Researcher: The target is a bacterial AAA domain-containing protein, possibly just one domain of it: MKTILRKRYLDRMIDLKDTPDIKIITGIRRSGKSQLMQAYVEYLQAHFNSANIIYVDYMDLAFEEIKEYHALHNYVEERYQAGKENYVFIDEVQMCPGFELAVNSLYAKRKYDIYLRNCK

The starting design is a 71-residue minibinder: DKESLATVLKRVVEAADEVLEAEPDDDGSLYAVIYRIRRDGPGWQVEPVPLPDNADEFIAVLRKLEREVEQ

Where does it sit?

Modeller: Its first strand pairs with the target strand running from I22 to I28, and its first helix lies over target I22, I24, V93, F99 and V103. All structures and binding outcomes here are computed, not measured. Each variant is compared with the template, the best design so far.

Researcher: Would the P50G variant bind less well than the template?

Modeller: No, it is predicted to bind about as well. Binder P50, in the second strand, only grazes target R12, and glycine only grazes R12 and Y9, so the proline seems to contribute little. The template stays.

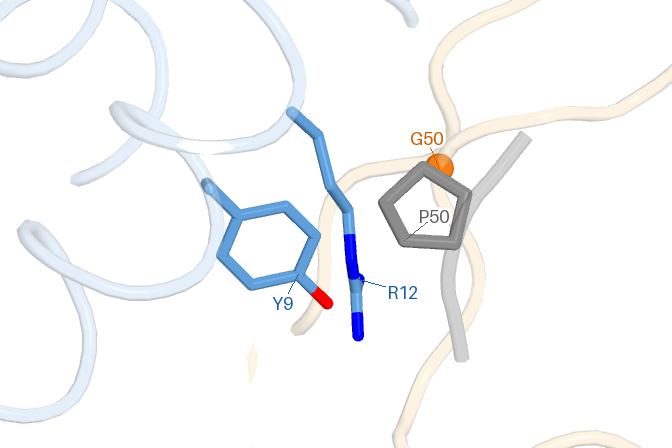
P50G near target Y9 and R12, with the old side chain gray, the new one orange and target residues blue. The close-ups each come from a single predicted structure, whose polar contacts are dashed; the description keeps to bonds found in a majority of the models.

Researcher: Does V33Y make the association less stable?

Modeller: No, computed stability is about the same, and the template stays. This strand position keeps its backbone hydrogen bond with target T26, and the ring adds packing on T26 and G27. But the binder shifts and its L5 changes partners, perhaps offsetting the gain.

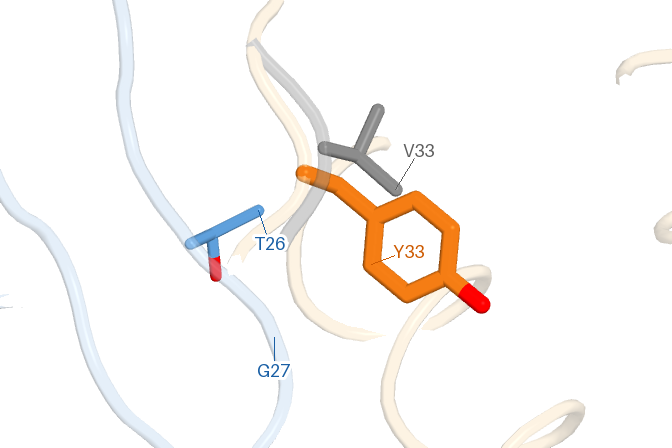
V33Y with target T26 and G27.

Researcher: Would S29T with Y35I bind weaker or stronger?

Modeller: Stronger, the prediction says, so both edits enter the template. Binder loop position 29 hardly touches the target either way. I35 keeps the backbone bond with target I24 but gives up the tyrosine's packing on T26. Isoleucine suits strands, which may help, but neither edit can be credited alone.

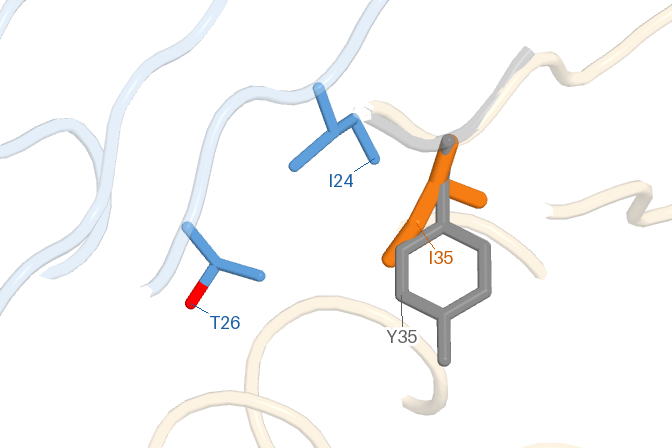
Y35I with target I24 and T26.

Researcher: Would D17Q bind less well?

Modeller: No, it is predicted to bind better and is carried forward. In the binder's first helix, D17 rests against target K120. Glutamine instead packs on target Q94 and hydrogen-bonds to N118 and the backbone of C119. Its longer reach and ability to donate hydrogen bonds probably explain the gain.

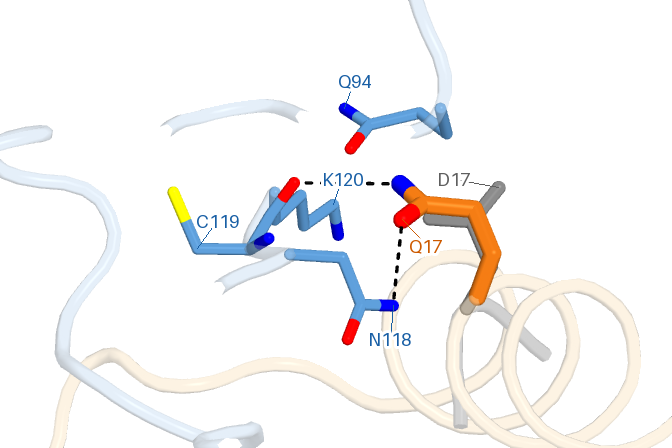
D17Q with target Q94, N118, C119 and K120.

Researcher: Does L30D destabilize the association?

Modeller: No, the modelled association becomes more stable, and D30 is kept. This binder loop residue loses its packing and backbone bond with target Y9 and just brushes R29, while binder F58 gains packing on target G27 and I28. An acid may suit the neighbouring target arginines, R29 and R30, though its direct contacts explain little.

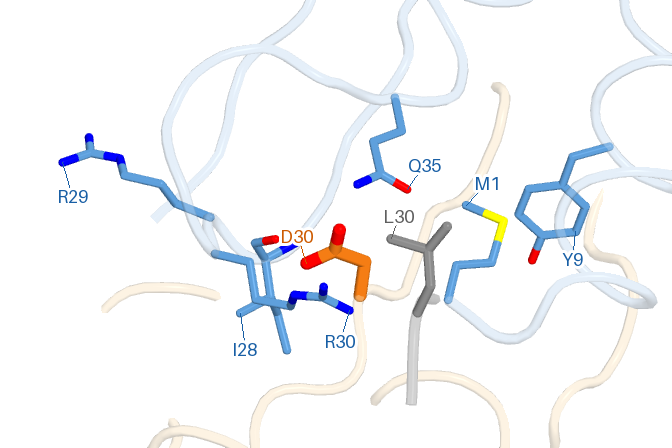
L30D with target Y9, I28, R29 and R30.

Researcher: Is A6Q with K10Y weaker or stronger?

Modeller: Much weaker, by prediction, and both are dropped. In the first helix, binder A6 packs on target E100 and N104, and K10 on E100. Q6 retains only E100, Y10 finds no lasting partner, and the binder shifts. Added bulk or the lost positive charge beside E100 could be responsible.

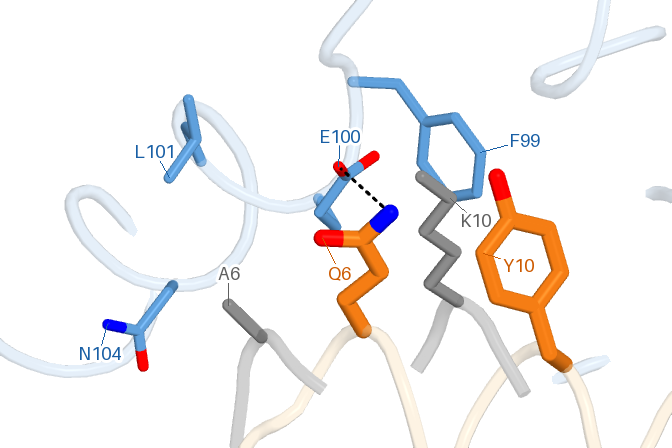
A6Q and K10Y with target F99, E100, L101 and N104.

Researcher: Would E21D with P52D bind less well?

Modeller: No, better binding is predicted, and both join the template. Binder position 21 stays at the fringe of target K120. In a binder loop, P52 merely skims target R8, whereas D52 forms salt bridges with R6 and R8 and both hydrogen-bonds to and packs on Y9. That charge match is the likelier cause, though it isn't isolated.

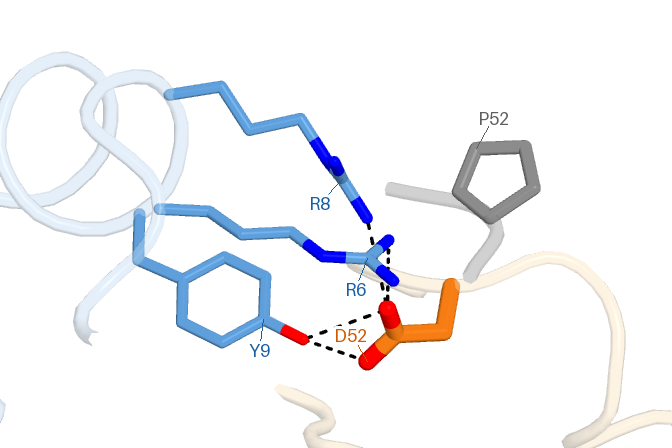
P52D with target R6, R8 and Y9.

Researcher: Does Y31N make the association less stable?

Modeller: Yes, less stable in the model, so the tyrosine stays. In the binder's first strand, it packs on target G27 and I28 and pairs with the I28 backbone. Asparagine loses that packing and bonds to G27 instead. The broad ring probably helps seat this end of the strand.

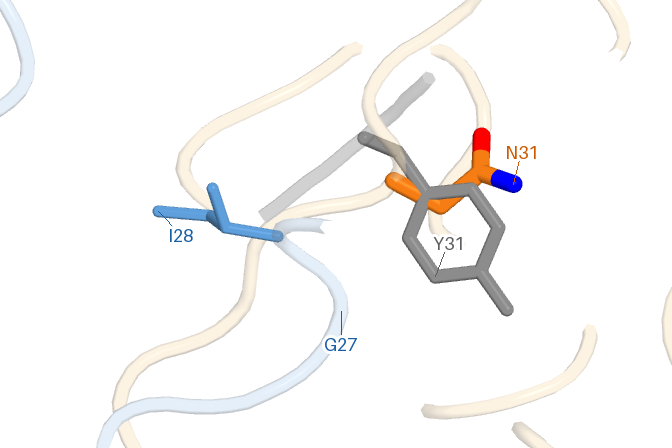
Y31N with target G27 and I28.

Researcher: Would G28E with I37V be weaker or stronger?

Modeller: Probably neither; the predictions are roughly equal and the template is unchanged. Binder loop residue 28 loses a faint contact with target R30. In the strand, V37 keeps the backbone bond with target I22 but loses isoleucine's packing on I24, which seems dispensable.

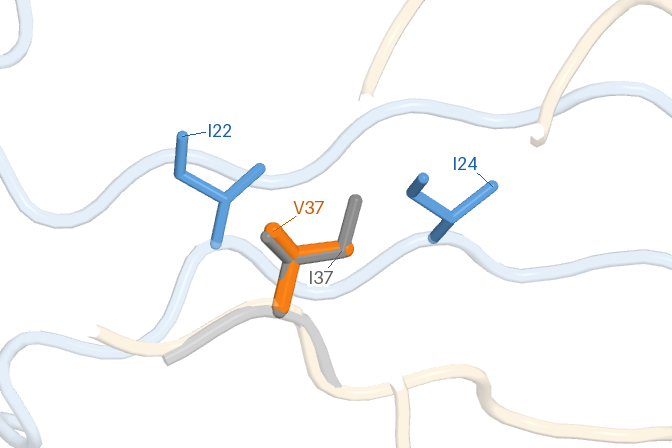
I37V with target I22 and I24.

Researcher: Would L20A with D26E bind less well?

Modeller: Yes, far less well, according to the prediction, and neither is kept. Binder L20, late in the first helix, packs on target G27, C119 and K120, and alanine hardly reaches them. Loop position 26 loses only a glancing contact with target R30, so the missing leucine is the main suspect.

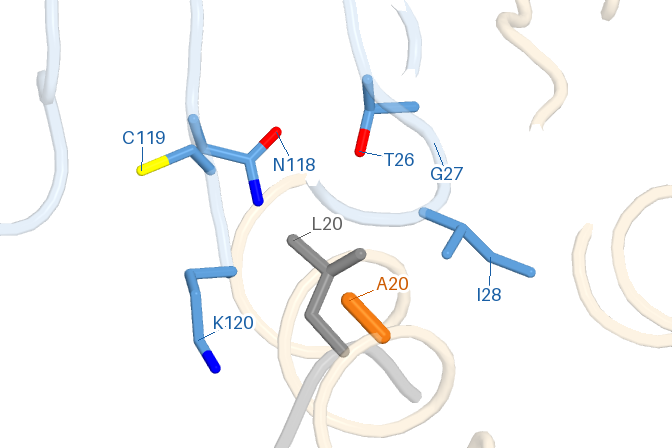
L20A with target G27, I28, C119 and K120.

Researcher: Do E23M, D25R and G28E together destabilize the association?

Modeller: Yes, computed stability falls, and the template stays. In this binder loop, E23 packs on target I28 and makes a backbone hydrogen bond to K120, while D25 forms a salt bridge with K120. Neither replacement holds a contact, and E28 only skims target R30. Removing two acids and adding arginine near a lysine is plausibly the cost.

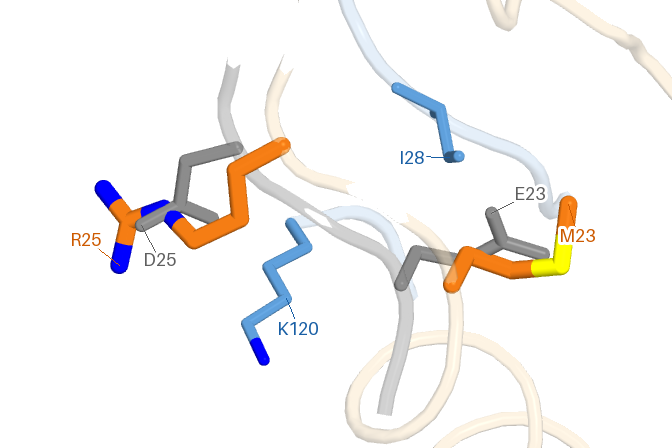
D25R and E23M with target I28 and K120.

Researcher: Is D27N with D52S weaker or stronger?

Modeller: Weaker, most likely, in the model, so both aspartates stay. Binder S52 gives up the salt bridges with target R6 and R8 and barely reaches Y9. Loop position 27 loses a slight contact with target R30. Either lost charge could matter on this basic surface.

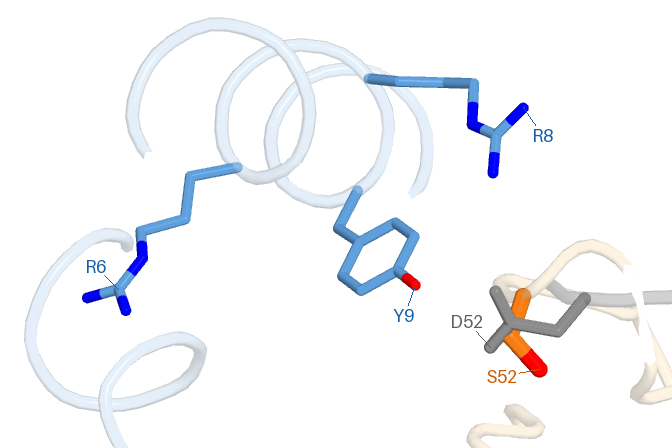
D52S with target R6, R8 and Y9.

Researcher: Would G28E with N54G bind less well?

Modeller: Yes, it is expected to bind less well and is set aside. Binder E28 gains a salt bridge with target R30, and loop position 54 has no steady contact either way. However, binder D30 swaps target R29 for K33, and D52 loses its bridges. The new ion pair may come at the expense of existing ones.

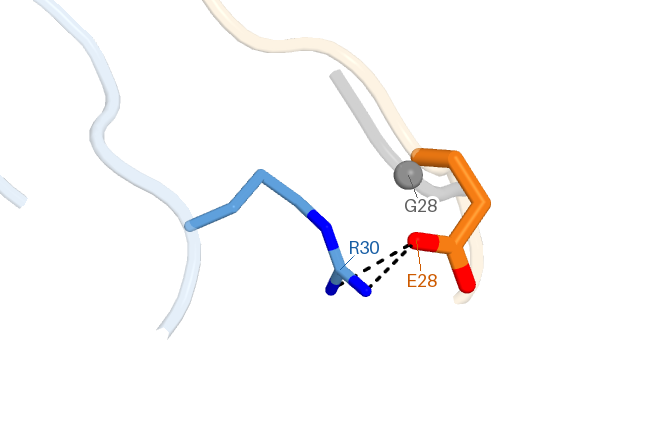
G28E with target R30.

Researcher: Do L5F, I37E and F58M make the association less stable?

Modeller: Yes, far less stable as modelled, and all are dropped. Binder F5 keeps leucine's helix contacts with target I22, N104 and Y107 and adds V103. E37 gains a salt bridge with target R110 but loses the backbone bond with I22 and packing on I24. M58, in the second helix, loses phenylalanine's contact with target T26. A charge disrupting the strand pairing is one plausible cause among the three edits.

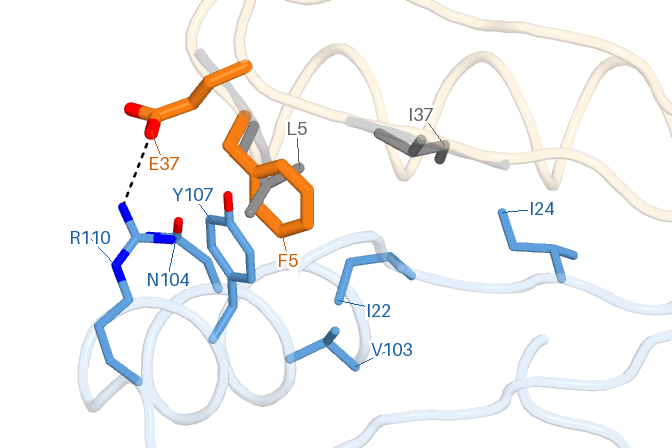
L5F and I37E with target I22, I24, V103, N104, Y107 and R110.

Researcher: Would V13I, A32M and I37V together be weaker or stronger?

Modeller: Stronger, by prediction, and all three enter the template. Binder I13 keeps valine's packing on target V93, Q94 and F99 and adds I24 and N118, though a backbone bond to N118 goes. In the strand, M32 reaches beyond target Y9 to R29 and L36, while V37 still pairs with I22 but leaves I24. Since I37V brings no gain alongside G28E, fuller packing at 13 or 32 is the likelier source.

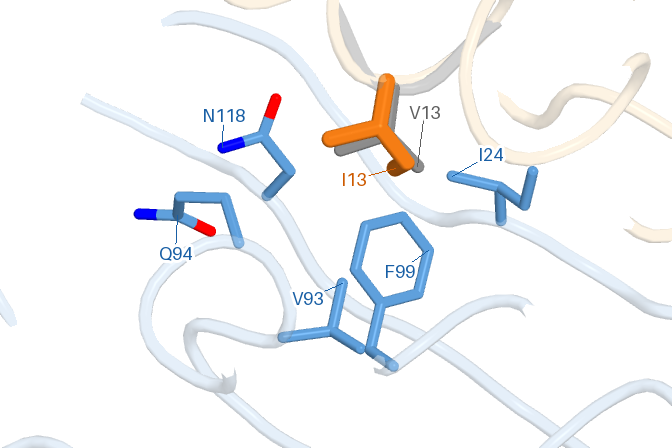
V13I with target I24, V93, Q94, F99 and N118.

Researcher: Would P50M bind less well?

Modeller: Yes, much less well in the prediction, so proline stays. Binder P50 has no steady contact in this template. Methionine packs on target R8, Y9 and R12, but binder I34 and R36 lose target L16, and I35 loses T26. With glycine tolerated earlier, the trouble may be bulk that unseats the first strand.

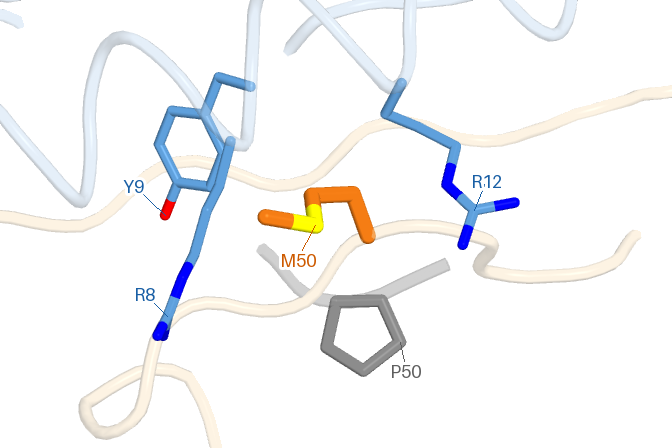
P50M with target R8, Y9 and R12.

Researcher: Does T7Q destabilize the association?

Modeller: No, predicted stability is about the same, and the template stays. Neither side chain at this binder helix position holds a contact with the target.

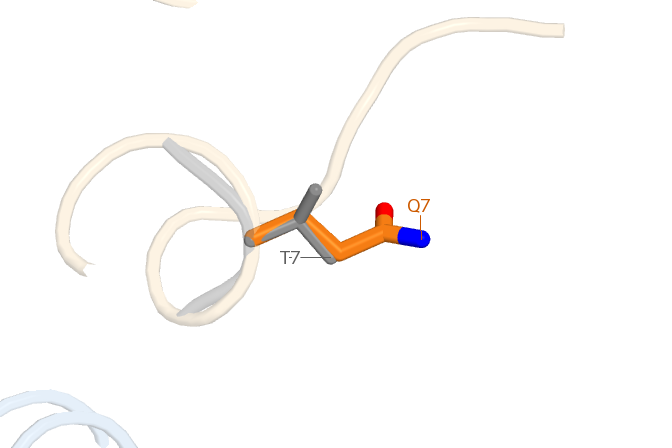
T7Q, with no target residue close enough to be drawn.

Researcher: Which design comes out best?

Modeller: The one carrying V13I, D17Q, E21D, S29T, L30D, A32M, Y35I, I37V and P52D. It has a confidently modelled interface and is predicted to bind far better than the start: DKESLATVLKRVIEAAQEVLDAEPDDDGTDYMVIIRVRRDGPGWQVEPVPLDDNADEFIAVLRKLEREVEQ

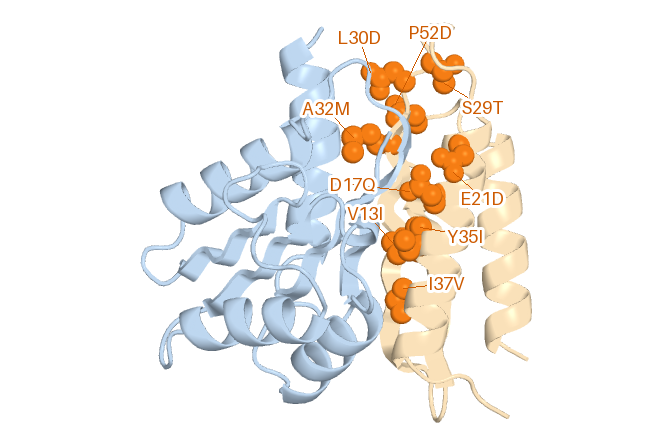
The final complex, with the target pale blue, the binder pale orange and side chains that differ from the start as orange spheres.

Researcher: What does this target want from a binder?

Modeller: The predictions favor a strand whose backbone, at binder positions 31, 33, 35 and 37, pairs with target I28, T26, I24 and I22. It does well with tyrosine at 31, methionine at 32 and branched hydrophobic residues at 35 and 37. The neighbouring helix supplies aliphatic packing from L5, L9, I13 and L20, with Q17 hydrogen-bonding to target N118.

Around that core, they favor acids near the target's basic residues: binder D25 by K120, D30 by R29 and R30, and D52 by Y9 and its nearby arginines, although the D52 salt bridges are absent from the final model.

They disfavor methionine at binder position 50 and asparagine at 31. From combined edits, so less certainly, they also warn against enlarging 6 and 10, shrinking 20, charging 37 and removing the loop acids. Added contacts appear to help only when the strand pairing and helix packing survive.